Scientist: The target is a PIN domain-containing protein from Halobacteriales, possibly just one domain of it. The site is mostly helical, with tyrosines and aliphatic side chains among many acidic ones.

The target sequence is: MSETYVFDAEPLIAYCYDEPGADRVESLLTAIYDGDATGLLSEVTATEISYKIAWLEADDRPTDADLDIGQTQLKDIVDGGCRLESTTDTWETAARVKAGGGISLGDAFAVALADATDATLVVGADDDFDELPISIRIERIRERSA

The starting design, a 91-residue minibinder, is: MNPDLARIERDFAASLERNLRAGVRKVAGDPEGLEKLKRRFRSLLSQAKSHTIALPSERATSAEKDEAFARYKPLHDEYAERARRELEAAR

Predicted complex (target, then binder):
């Protein structure tokens, strides 16, 4: 049985900018594109990646051209083999996770998708995942400062 | 050289050149300008690597992909150094 991975935004952004942890994400994407693993991300995560990359690239307020940078990279990832998942089957679980506190709405949807698909959630150094109200497998791409 | 990998490398080099030309002008006078431009070049490097790993094994072997990765690094480093020099010259 191949493993299933759900990506949070931080790992994919780190990959897009060749930052610490990018090599692990590259390894996972290689396995996914080769058909040896399943890779997923929520549409909420894709939204977050799109606007965060746009702000990183913008001089001032992001333009449509700034948004196109991240959306092109996401399209490449999806065309390579990752699947972009809707929120239809995950929003109730995301609400429970969000209500537990200490987590952004976007990260709560990533947790909910990982729960729904029995996947390992791939995350960065973010504290959002420390005390979740549900049990999921977590893989960090880089060490936390504490 | 593998023709798909040659195309990816050619496109990467062209993107680096285009972004250097536009980027030096755009970030001139910005104290964070060099870091912004280097971040853009890392993004282009990641994009070249992403297109490379997406090639199926029928189109490019693992060894060919590894060789391509080794060729991308010097191209990236060349443009990062050129950006540093051109922004210093514009001061």
């Amino acid at each position: 049985m191949s493993e299933t991975y759900v990506f949070d935004a931080e790992p994919l952004i780190a990959y897009c900018y060749d930052e610490p942890g990018a090599d692990r994400v590259e390894s996972l994407l290689t396995a996914i594109y080769d058909g040896d693993a399943t890779g997923l991300l929520s549409e909420v995560t894709a939204t977050e990646i799109s606007y965060k990359i746009a702000w990183l690239e913008a001089d001032d307020r992001p333009t449509d051209a700034d948004l196109d940078i991240g959306q092109t990279q996401l399209k490449d990832i999806v065309d390579g083999g990752c699947r972009l998942e809707s929120t239809t089957d995950t929003w109730e679980t995301a609400a429970r996770v969000k209500a537990g506190g200490g987590i952004s709405l976007g990260d709560a949807f990533a947790v909910a998708l990982a729960d729904a698909t029995d996947a390992t959630l791939v995350v960065g150094a973010d504290d959002d995942f420390d005390e979740l109200p549900i049990s999921i497998r977590i893989e960090r791409i880089r060490e936390r400062s504490a | 050289m593998n023709p798909d990998l040659a195309r990816i490398e050619r496109d990467f080099a062209a993107s680096l050149e285009r972004n250097l030309r536009a980027g030096v002008r755009k970030v001139a006078g910005d104290p964070e300008g060099l870091e912004k431009l280097k971040r853009r070049f890392r993004s282009l490097l990641s994009q070249a690597k992403s297109h490379t790993i997406a090639l199926p094994s029928e189109r490019a072997t693992s060894a060919e992909k590894d060789e391509a990765f080794a060729r991308y690094k010097p191209l990236h480093d060349e443009y990062a150094e050129r950006a540093r020099r051109e922004l210093e010259a514009a001061r």

How do they meet?

Colleague: Mainly through the binder's second helix, with contributions from the first and third. All structures and binding outcomes here are computed rather than measured. Each variant is compared with the baseline, the best design up to that point.

Scientist: What does R42H do, in the second helix?

Colleague: It is predicted to bind far worse. The binder's Arg42 hydrogen-bonds to the backbone of target Tyr17 and forms a salt bridge with target Glu19. Histidine is shorter and mostly uncharged, so it probably cannot do both jobs, though the variant has no reliable pose to inspect.

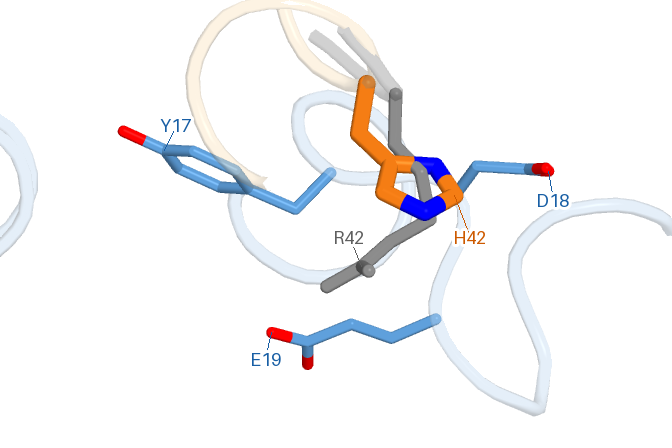
R42H is shown with the old side chain in gray, the new one in orange, and target Tyr17, Asp18 and Glu19 in blue. Throughout, dashed lines are the polar contacts of just the one model drawn; some don't hold up in repeat predictions, and the text doesn't count them.

Scientist: And R40F/F69V, in the second and third helices?

Colleague: That pair is predicted to be highly deleterious. In the baseline, binder Arg40 pairs with target Glu57, and binder Phe69 rests against target Glu26. The replacements remove a positive charge and shrink a packing surface, but the resulting complex is uncertain, and neither can be blamed alone.

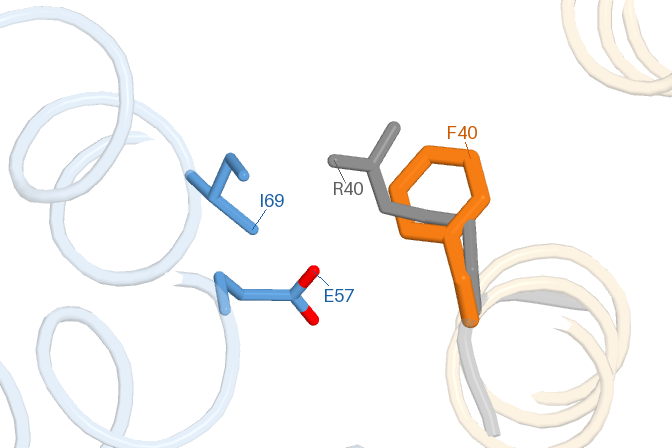
R40F is shown near target Glu57 and Ile69, with the variant laid onto the earlier design's pose.

Scientist: What about S46M/I53R, both in the second helix?

Colleague: Predicted binding is much worse. Binder Ser46 hydrogen-bonds to the target's Tyr15 backbone and touches its Cys16, while binder Ile53 lies against target Leu29 and Tyr33. Methionine may crowd a tight spot, and arginine may put charge on a nonpolar patch. With no dependable pose, either or both could be responsible.

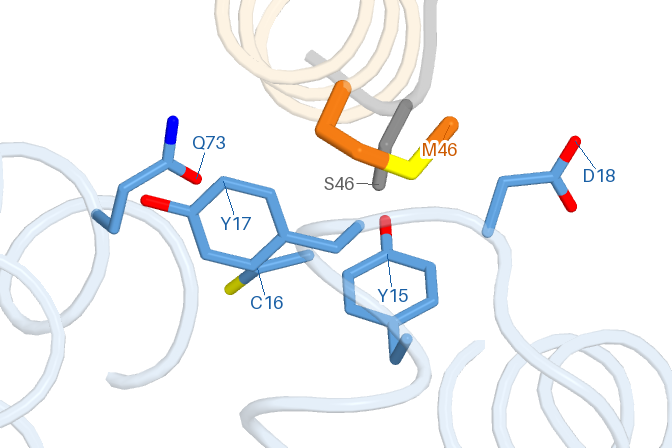
S46M is shown with target Tyr15, Cys16, Tyr17, Asp18 and Gln73.

Scientist: How does S57G fare, in the loop after that helix?

Colleague: It is predicted to be very harmful. Binder Ser57 has no stable contact with the target, and the variant cannot be placed with confidence, so contacts do not explain this. Glycine might make the loop too flexible.

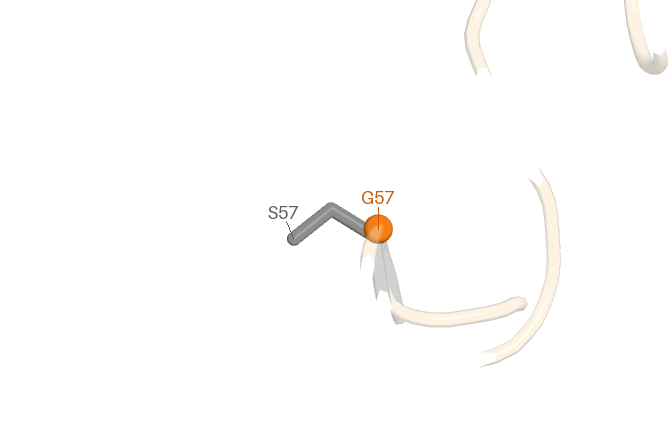
S57G is laid onto the earlier design's pose, with no target residue close enough to draw.

Scientist: What happens with H51Q, in the second helix?

Colleague: This variant is predicted to bind worse. Binder His51 hydrogen-bonds to target Asp76, which glutamine only grazes. Binder Arg42 gains contact with target Asp18, but binder Phe69 loses target Glu26. Glutamine can donate hydrogen bonds too, so the ring's geometry may be what suits this spot.

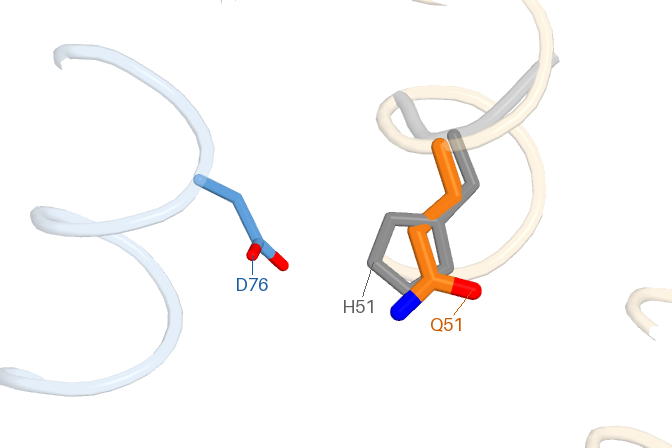
H51Q is shown beside target Asp76.

Scientist: And S57K, back in the loop?

Colleague: It is predicted to be beneficial and becomes the baseline. Neither serine nor lysine holds a steady target contact in this comparison, so no specific interaction accounts for the gain. General attraction between the added positive charge and the acidic target is one possibility.

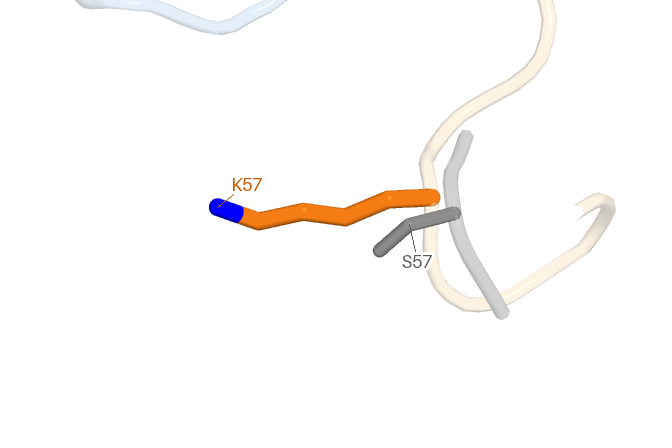
S57K is shown with no target residue near enough to draw.

Scientist: With that carried forward, what does A54F do, late in the second helix?

Colleague: It is predicted to bind far worse. Binder Ala54 sits against target Tyr33. Phenylalanine keeps that contact, hydrogen-bonds to it through its own backbone, and reaches target Asp76, Ile77 and Gly80. However, the binder loses the Arg40 salt bridge, the His51 hydrogen bond and the packing of its Ser50 against target Tyr15. The ring seems to gain contacts by disturbing the rest of the helix's fit.

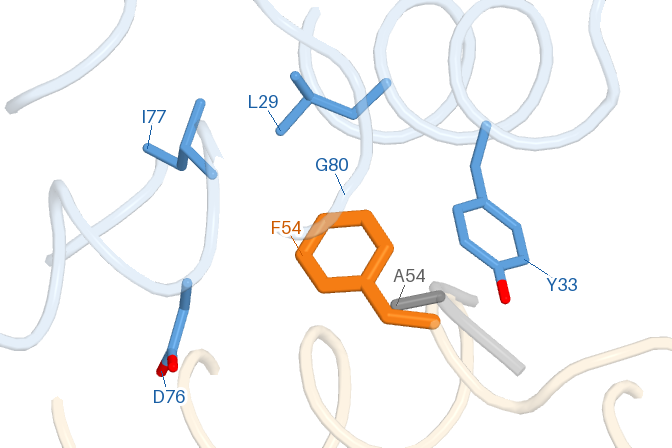
A54F is shown among target Leu29, Tyr33, Asp76, Ile77 and Gly80.

Scientist: What about R40E, earlier in that helix?

Colleague: The charge reversal is predicted to be harmful. The salt bridge to target Glu57 gives way to two negative charges close together, which presumably repel. Binder Phe69 also comes away from target Glu26.

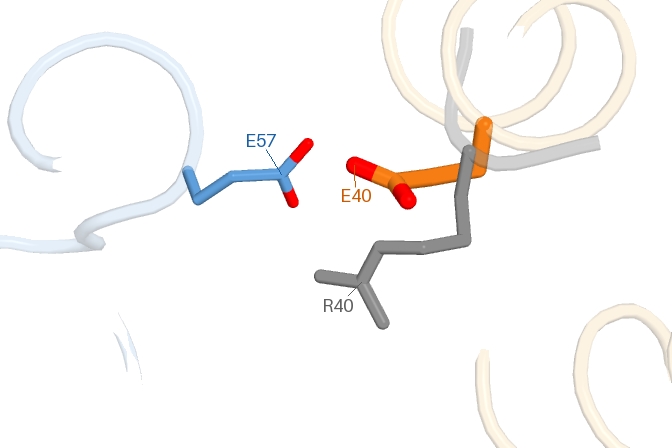
R40E is shown next to target Glu57.

Scientist: How does L45Y do, in the middle of the same helix?

Colleague: It is predicted to bind better, and joins S57K in the baseline. Binder Leu45 hardly reaches target Asp18, whereas tyrosine packs against it. Binder Ser46 also gains a hydrogen bond to that aspartate's backbone, and binder Lys49 settles against target Glu26. The longer side chain may help seat this stretch on the target's loop.

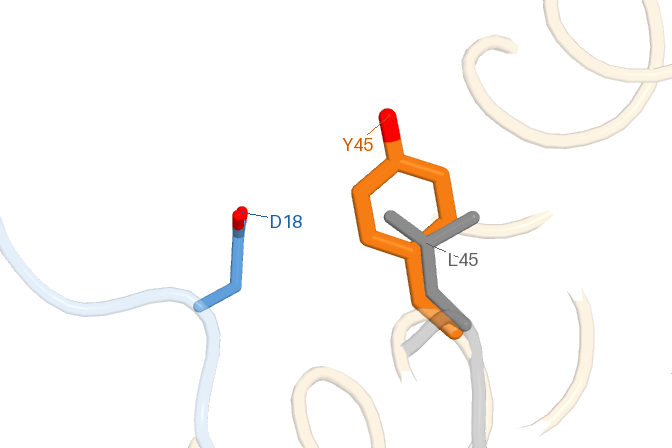
L45Y is shown with target Asp18.

Scientist: And R40M on that baseline?

Colleague: It is predicted to be deleterious. Methionine makes no lasting target contact in place of the salt bridge to target Glu57, and binder Phe69 again loses its packing. Since neutral and acidic replacements both fare worse, the arginine's positive charge probably contributes in these designs.

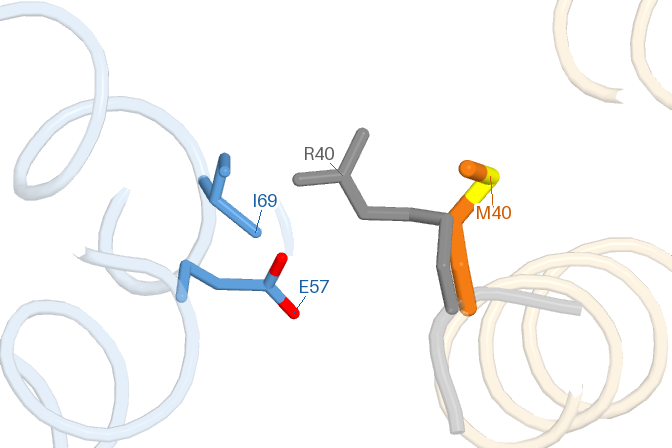
R40M is shown with target Glu57 and Ile69.

Scientist: What comes of S50L/F69K, in the second and third helices?

Colleague: Together they are predicted to be helpful, and both enter the baseline. Binder Ser50 touches and hydrogen-bonds to target Tyr15. Leucine bonds to that tyrosine through its backbone and packs against target Tyr15, Tyr33, Asp76 and Ile77. Binder Lys69 turns a packing contact with target Glu26 into a salt bridge, and the backbone of binder Ser46 gains a hydrogen bond to target Tyr15. Filling a largely nonpolar patch and pairing charges could both help, but their shares cannot be separated.

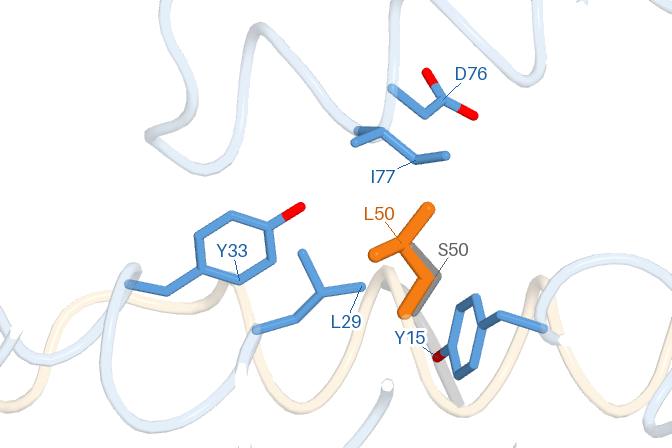
S50L is shown among target Tyr15, Leu29, Tyr33, Asp76 and Ile77.

Scientist: What does L50F do from there?

Colleague: Phenylalanine is predicted to bind worse. It touches the same four target residues as leucine, but binder Ser46 loses its new backbone hydrogen bond, and binder Lys49 no longer packs against target Glu26. The rigid ring may nudge the helix out of position.

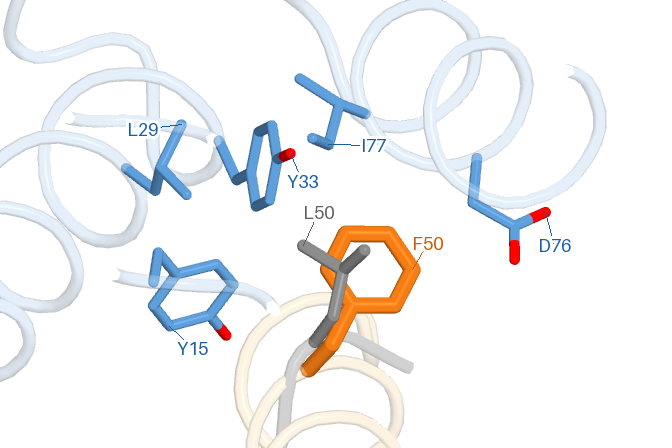
L50F is shown with target Tyr15, Leu29, Tyr33, Asp76 and Ile77.

Scientist: How about K36N/K49R, both in the second helix?

Colleague: The pair is predicted to be neutral, so the baseline stays. Binder Lys36 only brushes target Asp59, and asparagine has no steady partner. Binder Lys49 forms salt bridges with target Asp18 and Glu26, and arginine adds target Asp23. Meanwhile, binder Arg39 and Arg42 lose packing against target Leu56 and Tyr17, respectively, and the backbone of binder Ser46 loses its bond to target Tyr15. Gains and losses may cancel.

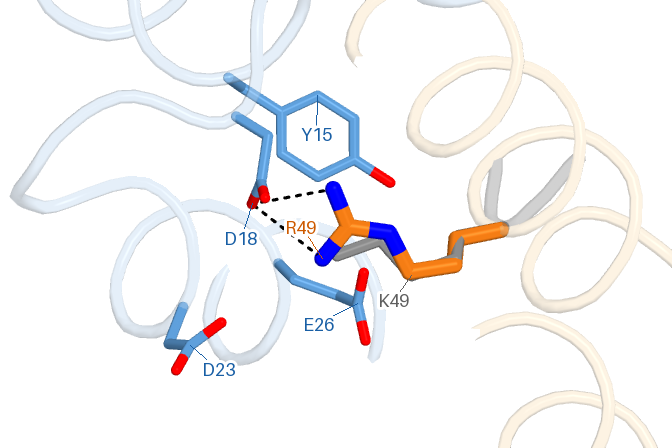
K49R, from the paired variant, is shown with target Tyr15, Asp18, Asp23 and Glu26.

Scientist: And K49R alone?

Colleague: It is predicted to bind about as well as the baseline, which keeps lysine. Arginine again adds the bridge to target Asp23, and binder Ser46 again loses its backbone bond. An extra salt bridge need not bring a net gain, since charged groups give up contact with water to pair.

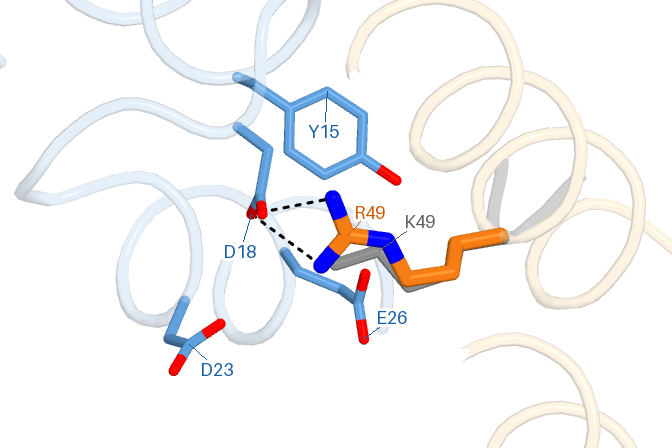
K49R alone is shown with target Tyr15, Asp18, Asp23 and Glu26.

Scientist: What about L50Y, one position along?

Colleague: That replacement is predicted to be harmful. Tyrosine adds a hydrogen bond to target Asp76 but gives up leucine's packing against target Tyr33. As with phenylalanine, the backbone bond from binder Ser46 disappears, suggesting that this space fits leucine better than an aromatic ring.

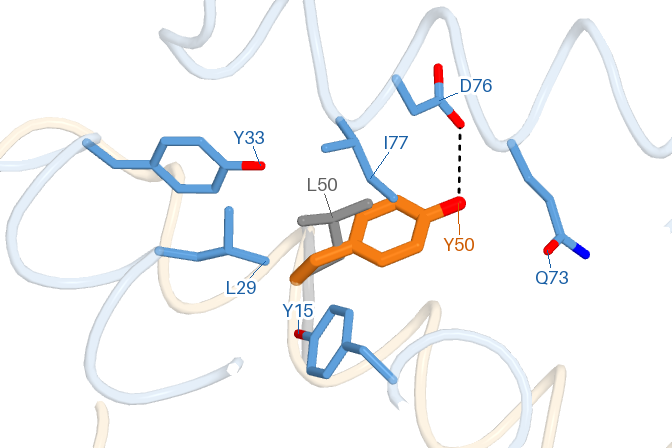
L50Y is shown among target Tyr15, Leu29, Tyr33, Gln73, Asp76 and Ile77.

Scientist: How does K49R/E86R fare, with its second replacement in the third helix?

Colleague: It is predicted to be harmless but no improvement, and is not kept. Binder Arg49 bridges the same three target acids, with the same loss at binder Ser46. Binder position 86 has no stable target contact as either glutamate or arginine, which may be why reversing its charge matters little.

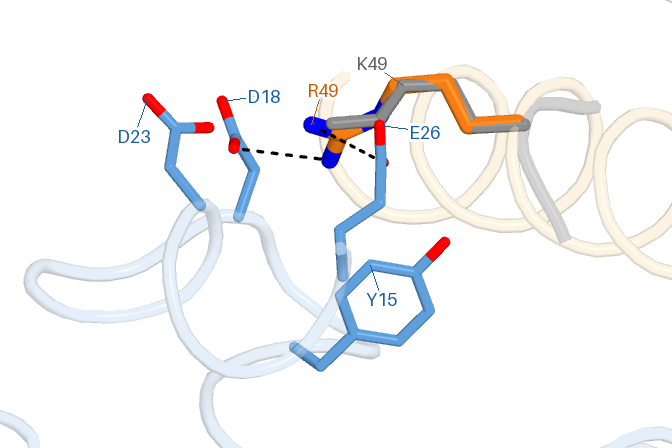
K49R, from the variant with E86R, is shown with target Tyr15, Asp18, Asp23 and Glu26.

Scientist: And Y45M, in the second helix?

Colleague: Predicted binding is about the same, so tyrosine stays. Methionine also lies against target Asp18, although binder Arg42 loses packing against target Tyr17, and binder Lys49 loses its bridge to target Asp18 and its packing against target Glu26. Reaching the aspartate may matter more here than having a ring.

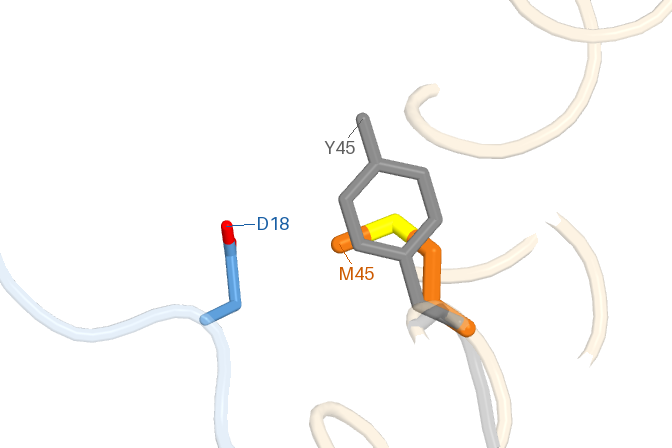
Y45M is shown beside target Asp18.

Scientist: Which design comes out best overall?

Colleague: The one carrying L45Y/S50L/S57K/F69K. It is predicted to bind far better than the start, with a confidently modelled interface.

Its sequence is: MNPDLARIERDFAASLERNLRAGVRKVAGDPEGLEKLKRRFRSLYSQAKLHTIALPKERATSAEKDEAKARYKPLHDEYAERARRELEAAR

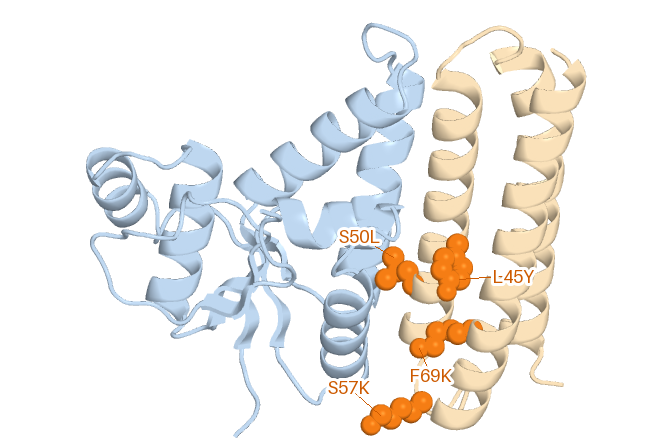
The final complex is shown with the target in pale blue, the binder in pale orange, and side chains that differ from the start as orange spheres.

Scientist: So what does this target want from a binder?

Colleague: The predictions favor a closely seated helix with nonpolar side chains of modest size. Binder Leu50, Ile53 and Ala54 together cover target Tyr15, Leu29, Tyr33 and Ile77. Beside them, binder Arg42 and Ser46 hydrogen-bond to the target's backbone around Tyr17, and binder Arg39, Ser43 and His51 bond to the target's Leu56 backbone, Gln73 and Asp76, respectively. Binder position 45 suits a side chain that reaches target Asp18, either tyrosine or methionine.

They also favor positive charge facing the target's acids. Binder Lys26 meets target Asp59, binder Lys69 meets target Glu26, and lysine or arginine at binder position 49 bridges target Asp18 and Glu26. Binder Lys57 touches target Asp34 in the final model. Arginine is preferred at binder position 40, although its salt bridge is not among the final contacts.

In the binder, the predictions argue against aromatic rings at 50, phenylalanine at 54, glycine at 57, and giving up Arg40, Arg42 or His51. Added contacts appear to help most when the rest of the helix keeps its own.